# Substitutions in a minibinder against a DUF3850 protein

The target was a DUF3850 domain-containing protein from Cytophagales.

Target sequence: MTYQYTAPHASVVLPTPSTHELKVWPACFAAVETGAKPFDVRENDRHFSVGDVLLMREYEPESEQYSGRTTTRWISYILNGGAFGVAAGWCILGFSELPPLPPGINDTRLW

Starting minibinder, 64 residues: SEEEAYKYLSKKVDELIEEAKSGKISIKKAKKKARKILKFIQKNLPVDRMTELAIKLRPIIDRN

Predicted complex (target, then binder):
């Protein structure tokens, strides 16, 4: 499955991003929503790639319930563990409110 | 349907881009509309179409 990206002077067909559902505790969820926390530290227990989607679901561990609130981010950067004080088997996912530009596309100015 | 939602939202994105480019609305108003559309995109489209349309909104949302 693929999706099409069209720029003013080019079109490319790209593989469909994977979606990763994440439980996010209320304080962290609030910080993500405000932009204060544009990253997630997590065990690398699945195959994360730049361009993938994080579906963050607010989850209260004490009551073991989802609040129903969600927010969506795109992975923009991955620091794999084994360096910089990050343990092997862990990673840091940098993310943003917008998807990263496809490879080879580096100018989005319309005017 | 998902296809109908995509066609509708794709049209809304294209219209917003033209409004912003032509100067019919301010960049501040265009950003506000773009964020509203982005929320609808995230709620109503599969990940591939969501990503496609979200990328098209970058020039507006990222503009100074």
């Amino acid at each position: 499955m693929t999706y099409q990206y069209t720029a003013p002077h080019a079109s490319v067909v790209l593989p469909t991003p994977s979606t990763h559902e994440l439980k996010v505790w209320p304080a962290c969820f609030a910080a993500v929503e405000t932009g204060a926390k544009p990253f997630d530290v997590r065990e690398n227990d699945r195959h994360f790639s730049v361009g993938d989607v994080l579906l963050m679901r607010e989850y209260e561990p004490e009551s073991e319930q989802y609040s129903g609130r969600t927010t969506t981010r795109w992975i923009s950067y991955i620091l794999n563990g084994g360096a910089f004080g990050v343990a092997a088997g862990w990673c840091i996912l940098g993310f943003s409110e917008l998807p990263p530009l496809p490879p080879g596309i580096n100018d989005t100015r319309l005017w | 349907s998902e296809e109908e939602a995509y066609k509708y939202l794709s049209k809304k994105v294209d219209e917003l881009i033209e409004e912003a480019k032509s100067g019919k609305i301010s960049i501040k108003k265009a950003k506000k509309k773009a964020r509203k559309i982005l929320k609808f995109i995230q709620k109503n489209l599969p990940v591939d179409r969501m990503t496609e349309l979200a990328i098209k909104l970058r020039p507006i949302i990222d503009r100074n």

The target's site combined strand residues, including Tyr3, Tyr5, Val53, Thr72 and Trp74, with loops around Pro17 and from Glu97 to Trp111. The binder's third helix, from Val47 to Asp62, lay across this largely nonpolar surface. Its first helix met the target's Leu110 and Trp111, and its second reached Thr72.

All structures and effects on binding were computed, not measured. Each mutant was built on the best design so far, called the current lead, and compared with it.

## Isoleucine 17 to valine and alanine 54 to isoleucine

This mutant ranked far lower than the starting design and was dropped. In the binder, Ile17 had touched the target's Leu110, while Ala54 had sat against the target's Trp74 and Pro99. The mutant could not be placed reliably, so its contacts were unknown. A branched isoleucine may have crowded the space that held alanine's methyl group, although the pairing left the cause open.

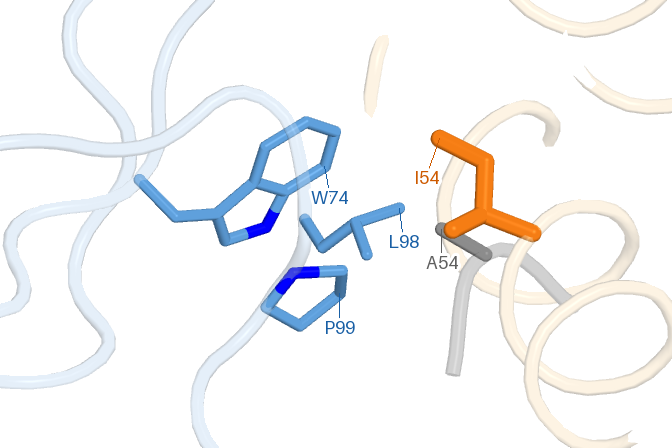
Alanine 54 to isoleucine, with the old side chain in gray, the new in orange, and the target's Trp74, Leu98 and Pro99 in blue. Each close-up shows one of several predicted models, with close polar atoms joined by dashes; the description keeps to bonds found in a majority of the models.

## Isoleucine 17 to valine and glutamate 52 to valine

The ranking hardly moved, and the starting design stayed. The shorter Val17 lost steady contact with the target's Leu110, while Val52, on the third helix, settled against the target's Tyr3 and Tyr5, in a region glutamate had only grazed. Gain and loss may have cancelled. Tolerance of Val17 here also pointed toward Ile54 as the previous mutant's problem.

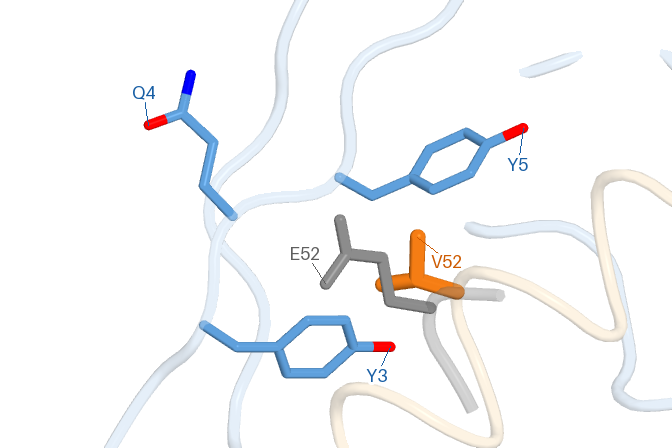
Glutamate 52 to valine, beside the target's Tyr3, Gln4 and Tyr5.

## Glutamate 52 to aspartate and arginine 63 to tyrosine

These substitutions were predicted to destabilize the complex, and neither was kept. Arg63, in the binder's closing loop, had lain against the target's Trp111 and hydrogen-bonded to its backbone. Tyrosine did neither, and the first helix also lost some packing. Since the binder's Glu52 had little contact to lose, the arginine seemed the costlier loss.

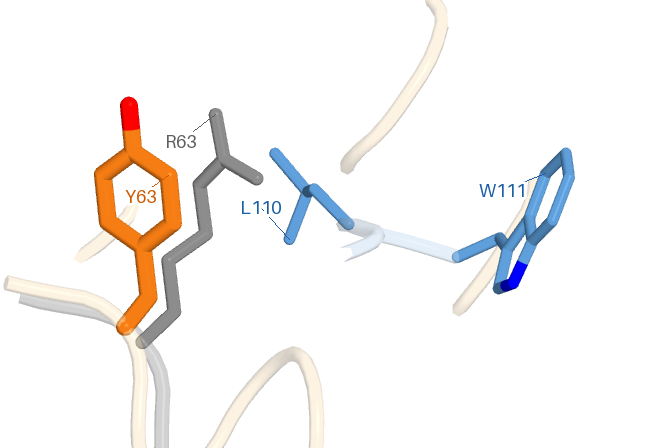
Arginine 63 to tyrosine, near the target's Leu110 and Trp111.

## Lysine 21 to leucine

The mutant ranked about level with the current lead and was not adopted. On the first helix, leucine kept lysine's contact with the target's Trp111 and added Leu110, but the binder's neighboring Ala20 lost touch with that tryptophan. The more hydrophobic side chain apparently just redistributed the packing.

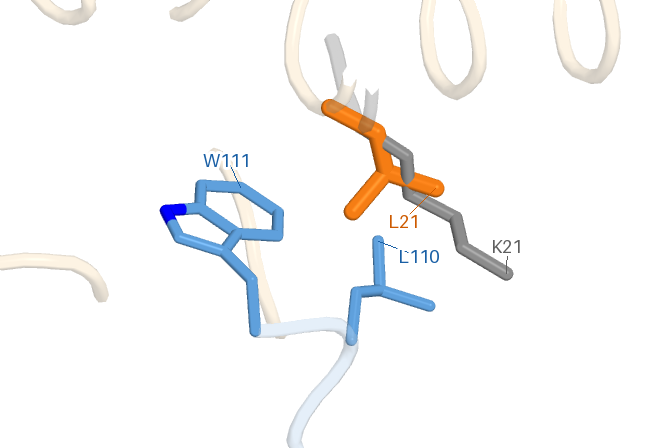
Lysine 21 to leucine, with the target's Leu110 and Trp111.

## Methionine 50 to isoleucine and isoleucine 55 to threonine

This pair ranked lower and was set aside. On the third helix, Met50 had covered the target's Val53, Thr72 and Trp74, and Ile55 had met its Tyr5, Pro99 and Pro102. No dependable model of the new complex emerged. Either change could have hurt, since isoleucine lacks methionine's flexible reach and threonine brings a hydroxyl into nonpolar surroundings.

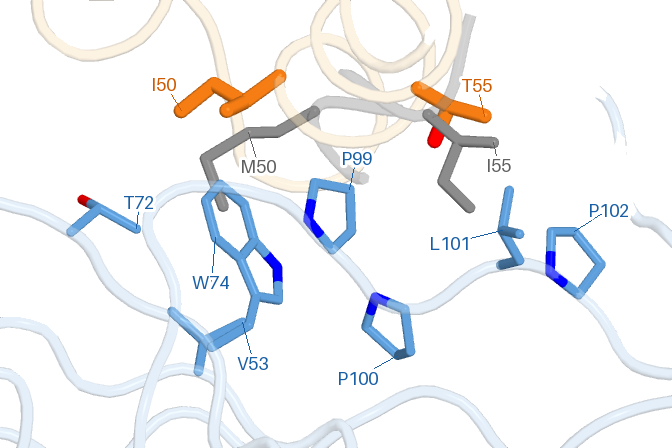
Methionine 50 to isoleucine and isoleucine 55 to threonine, with the target's Val53, Thr72, Trp74 and Pro99 through Pro102.

## Isoleucine 55 to leucine

This substitution ranked higher, and the mutant became the current lead. Leucine kept the contacts with the target's Tyr5 and Pro99 and exchanged Pro102 for Tyr3. Leucine and isoleucine are the same size but branch at different carbons, so the gain plausibly came from shape, or from leucine's greater preference for helices.

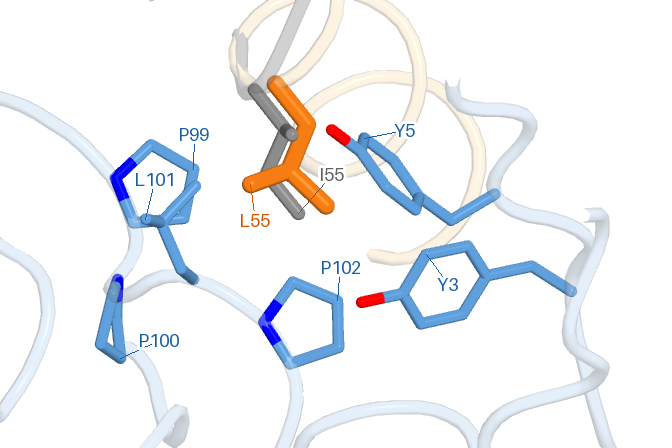
Isoleucine 55 to leucine, among the target's Tyr3, Tyr5, Pro99 and Pro102.

## Glutamate 52 to valine and alanine 54 to lysine

The combination ranked below the current lead and was discarded. Val52 only brushed the target this time. Lys54 retained alanine's partners, added the target's Leu98 and hydrogen-bonded to its Glu97 backbone, yet the binder's Gln42, Val47 and Asp48 all lost contacts. Accommodating the long lysine may have shifted the binder, making a local gain costly elsewhere.

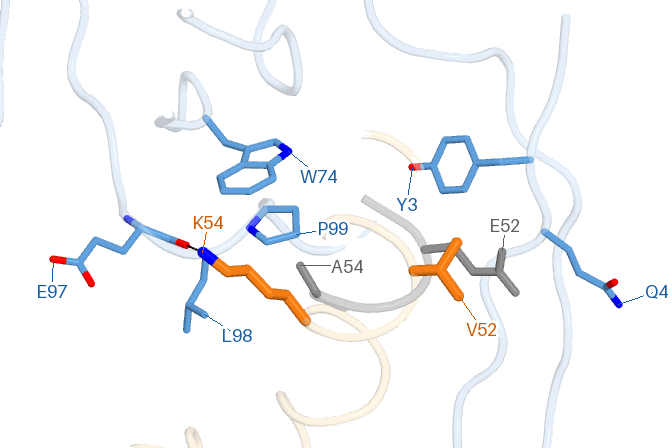
Alanine 54 to lysine and glutamate 52 to valine, with the target's Tyr3, Gln4, Trp74 and Glu97 through Pro99.

## Methionine 50 to valine

This single change was predicted to destabilize the complex greatly and was not retained. Valine still touched the target's Thr72 and Trp74 but fell short of Val53, and nearby binder residues lost contact with the target's Tyr3, Thr16 and Pro17. New polar interactions from the second helix did not compensate. Methionine's length probably helped seat the start of the third helix.

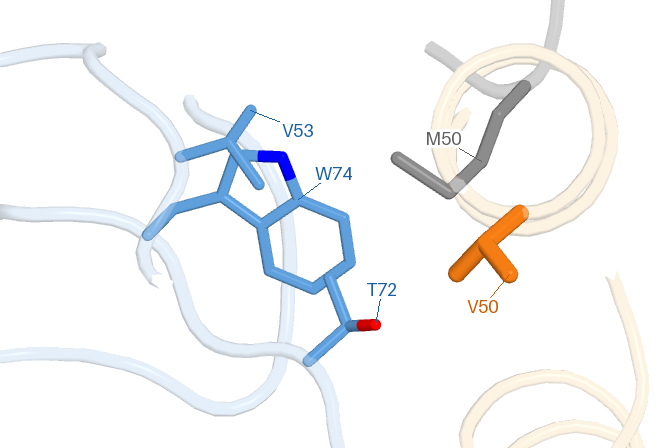
Methionine 50 to valine, facing the target's Val53, Thr72 and Trp74.

## Alanine 54 to arginine and aspartate 62 to glycine

The mutant ranked far lower, leaving the lead unchanged. Its position on the target was too uncertain to interpret. Arginine continued the pattern of larger residues faring poorly at binder position 54. However, although the binder's Asp62 had barely reached the target, a flexible glycine there might also have frayed the third helix.

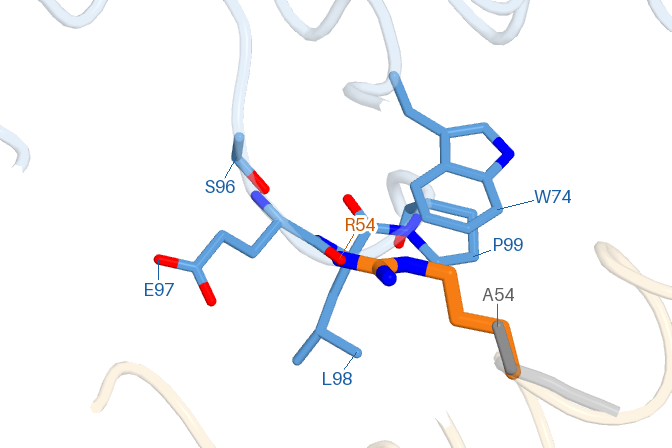
Alanine 54 to arginine, laid onto the earlier design's pose, with the target's Trp74 and Ser96 through Pro99.

## Glutamine 42 to isoleucine and alanine 54 to glycine

Together these were predicted to stabilize the complex, and both joined Leu55 in the current lead. On the second helix, Ile42 kept glutamine's contact with the target's Thr72 and added Trp74. Gly54 gave up that tryptophan and only skimmed the target's Pro99. Isoleucine may have given the indole ring a better nonpolar partner while glycine made room, but their contributions were not separated.

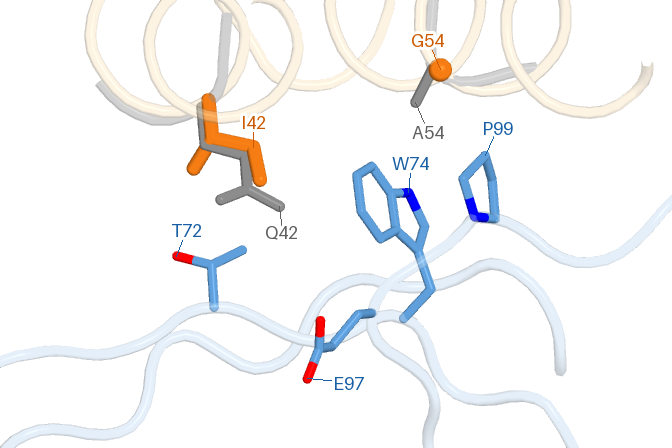
Glutamine 42 to isoleucine and alanine 54 to glycine, around the target's Thr72, Trp74, Glu97 and Pro99.

## Aspartate 48 to glycine

The ranking was essentially unchanged, so aspartate stayed. Early in the third helix, it had rested on the target's Thr16, which glycine scarcely reached. The binder's Met50 and Leu55 picked up contacts, perhaps offsetting that loss. The negative charge seemed dispensable here.

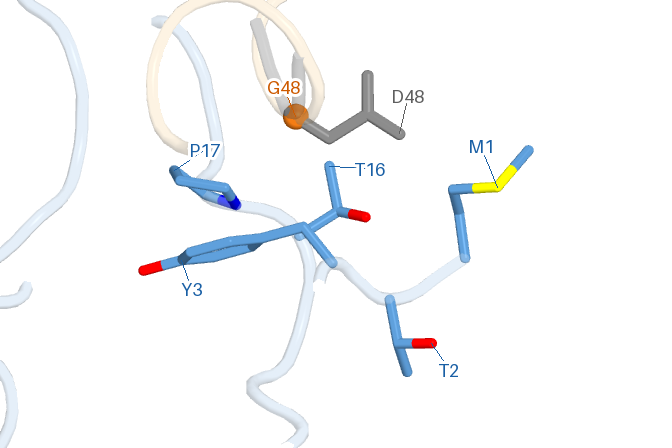
Aspartate 48 to glycine, near the target's Tyr3, Thr16 and Pro17.

## Valine 47 to alanine and proline 59 to alanine

This mutant ranked higher and took over as the current lead. Ala47 preserved valine's contacts with the target's Pro17 and Val53, while Ala59 kept the target's Leu110 but released Thr108. The backbone of the binder's Arg58 gained a hydrogen bond to that threonine. Proline interrupts helical hydrogen bonding, so removing it may have let the third helix settle better, though Ala47 could also have contributed.

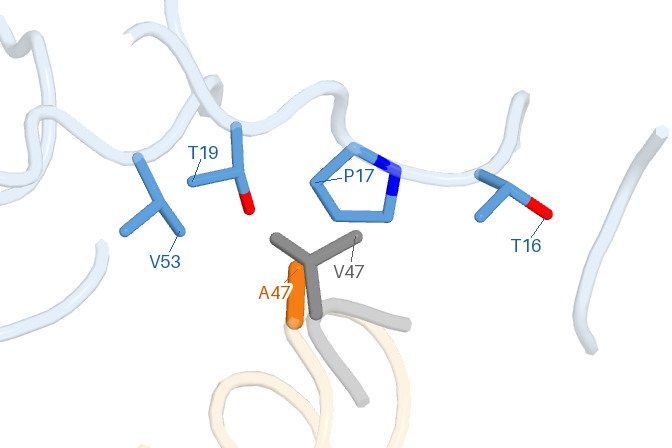
Valine 47 to alanine, beside the target's Thr16, Pro17, Thr19 and Val53.

## Alanine 47 to serine and threonine 51 to valine

A large destabilization was predicted, and the lead stood. Ser47 hydrogen-bonded to the target's Pro17 backbone but lost its Val53. Val51 made nonpolar contacts but, having a methyl in place of threonine's hydroxyl, could not hydrogen-bond to the target's Trp74. Leaving the indole nitrogen without that partner was one plausible cost, and placing serine beside a nonpolar patch was another.

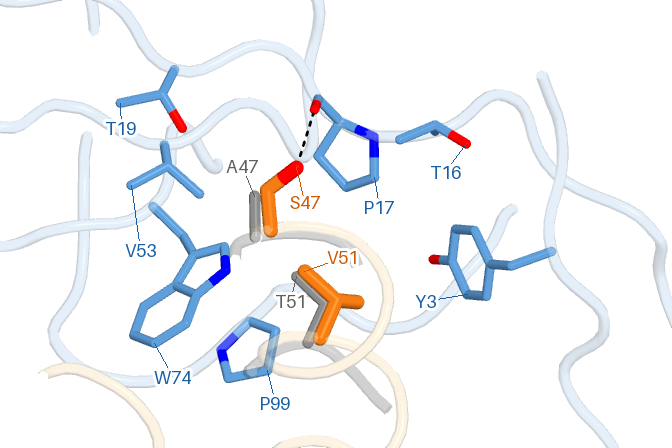
Threonine 51 to valine and alanine 47 to serine, with the target's Tyr3, Pro17, Val53 and Trp74.

## Arginine 58 to phenylalanine

On its own, this substitution ranked far lower and was rejected. Phenylalanine still lay against the target's Leu98 and Leu101, but the hydrogen bonds to its Pro99 backbone and Thr108 disappeared. The binder's Asp62 also lost its bond to that threonine. Arginine apparently suited this loop by combining a flexible hydrocarbon stem with a tip that donates hydrogen bonds.

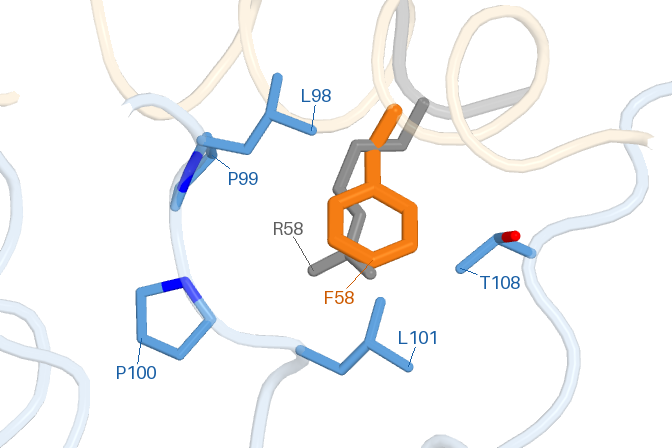
Arginine 58 to phenylalanine, beside the target's Leu98, Pro99, Leu101 and Thr108.

## Arginine 58 to leucine and isoleucine 61 to methionine

The pair ranked lower and was not carried forward. Leu58 preserved arginine's packing against the target's Leu98, Leu101 and Thr108, but none of its hydrogen bonds. Met61 touched the target's Leu98 just as isoleucine had. This again suggested that nonpolar contact alone could not replace the arginine.

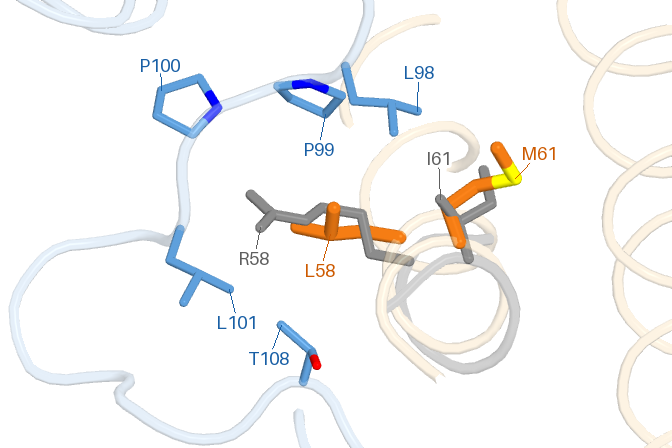
Arginine 58 to leucine and isoleucine 61 to methionine, with the target's Leu98, Pro99, Leu101 and Thr108.

## Threonine 51 to serine and leucine 55 to phenylalanine

These changes were predicted to destabilize the complex and were dropped. Ser51 maintained the hydrogen bond to the target's Trp74, while Phe55 traded the target's Pro99 for Thr108. The contacts offered no clear explanation. The ring may have fitted less well, or threonine's methyl may have mattered.

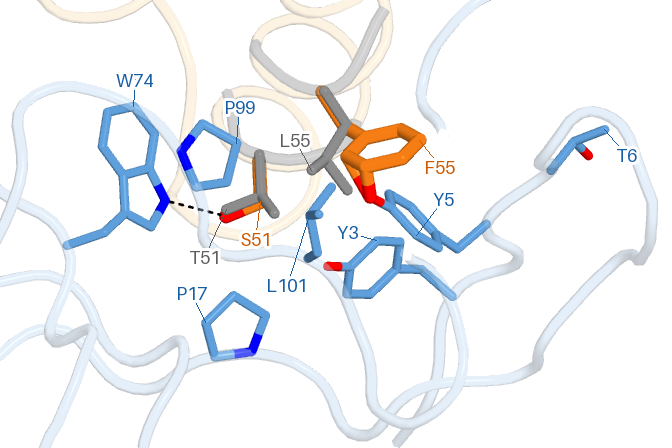
Leucine 55 to phenylalanine and threonine 51 to serine, among the target's Tyr3, Tyr5, Trp74, Pro99 and Leu101.

## Lysine 21 to methionine and glycine 54 to isoleucine

The mutant ranked lower, so the current lead remained. Met21 kept lysine's contact with the target's Trp111. Ile54 gained packing against the target's Trp74 and Pro99, but the binder's Met50 lost the target's Val53, and a salt bridge from binder Arg35 to target Glu97 broke. As with lysine, bulk at position 54 seemed to disturb contacts elsewhere.

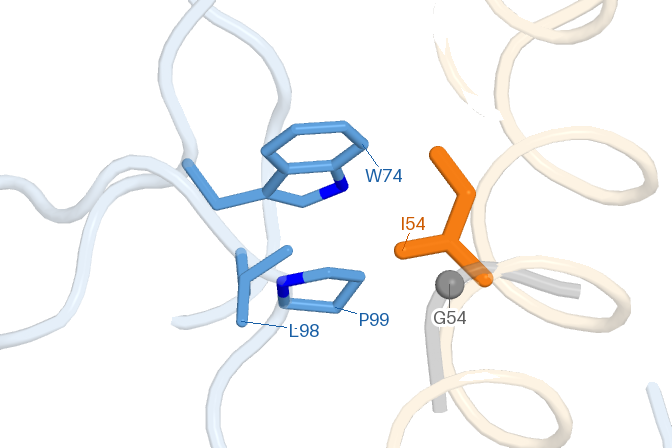
Glycine 54 to isoleucine, facing the target's Trp74, Leu98 and Pro99.

## Isoleucine 42 to glutamine and alanine 47 to valine

Restoring these starting residues lowered the ranking, and the reversal was not kept. Both positions held their packing partners, and Gln42 even added a hydrogen bond to the target's Thr72 backbone, so the contacts did not explain the drop. The result implied that the binder benefited from Ile42, Ala47 or both.

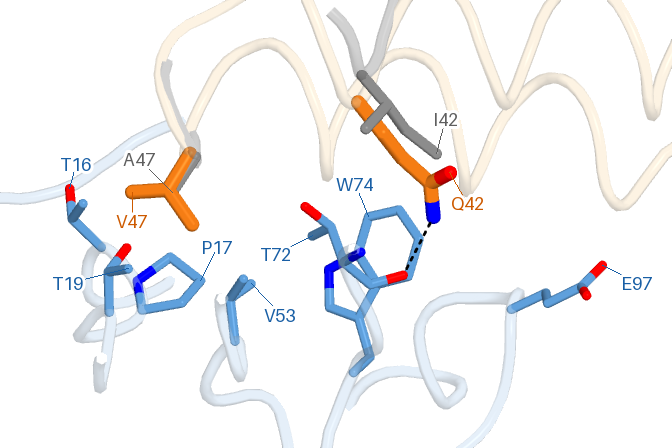
Alanine 47 to valine and isoleucine 42 to glutamine, with the target's Pro17, Val53, Thr72 and Trp74.

## Lysine 21 to isoleucine and alanine 47 to glutamate

This mutant ranked far below the current lead and was discarded. Ile21 still touched the target's Trp111. Glu47 hydrogen-bonded to the target's Thr19 but left its Pro17 and Val53, and the binder's Met50 and Arg58 also lost contacts. A long, charged side chain was probably a poor match for that small nonpolar patch.

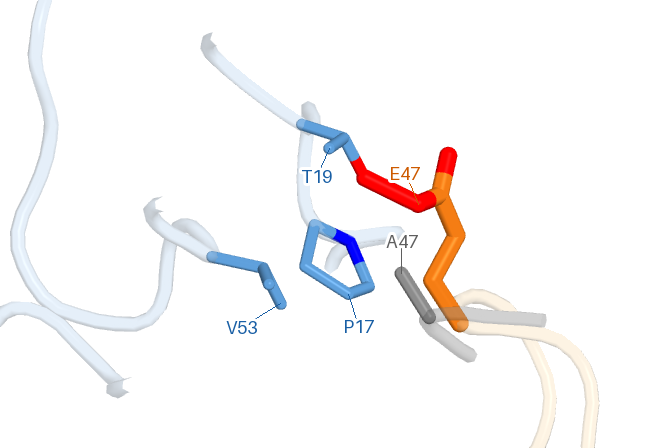
Alanine 47 to glutamate, near the target's Pro17, Thr19 and Val53.

## The final design and what the target favored

The best design combined glutamine 42 to isoleucine, valine 47 to alanine, alanine 54 to glycine, isoleucine 55 to leucine and proline 59 to alanine. It ranked far higher than the start, and its interface was predicted with confidence.

Final sequence: SEEEAYKYLSKKVDELIEEAKSGKISIKKAKKKARKILKFIIKNLPADRMTELGLKLRAIIDRN

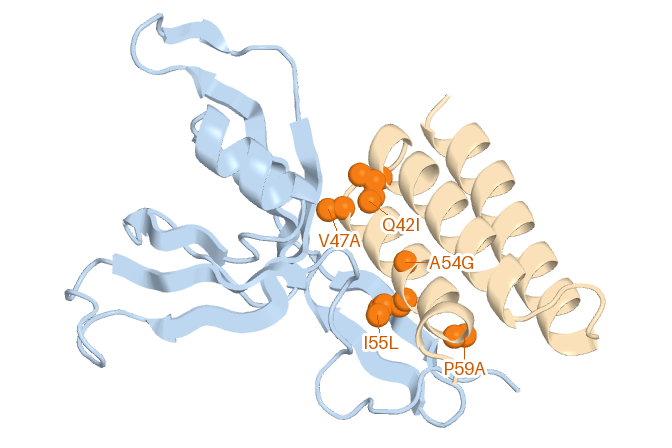
The final complex, with the target in pale blue, the binder in pale orange and side chains that differ from the start as orange spheres.

The predictions favored an interface carried by the binder's third helix. The clearest evidence, from single substitutions, supported a long, flexible Met50 reaching the target's Val53 and Trp74, Leu55 between the target's Tyr5 and proline-rich loop, and Arg58 both packing and hydrogen-bonding along that loop.

Paired substitutions gave more tentative support to small residues at binder positions 47 and 54, a nonpolar Ile42, and alanine over proline at 59. They also pointed to a hydroxyl at 51, preferably threonine's, for the target's Trp74, and to the binder's Arg63 holding the target's Trp111 alongside the first helix. Positions 21 and 48 each tolerated a change without gain.

The predictions disfavored mutants that added bulk at 54, put polarity or charge at 47, shortened the side chain at 50, or removed hydrogen bonds at 51, 58 or 63. Added contacts often accompanied a lower ranking, so a side chain was best judged by how the whole interface responded.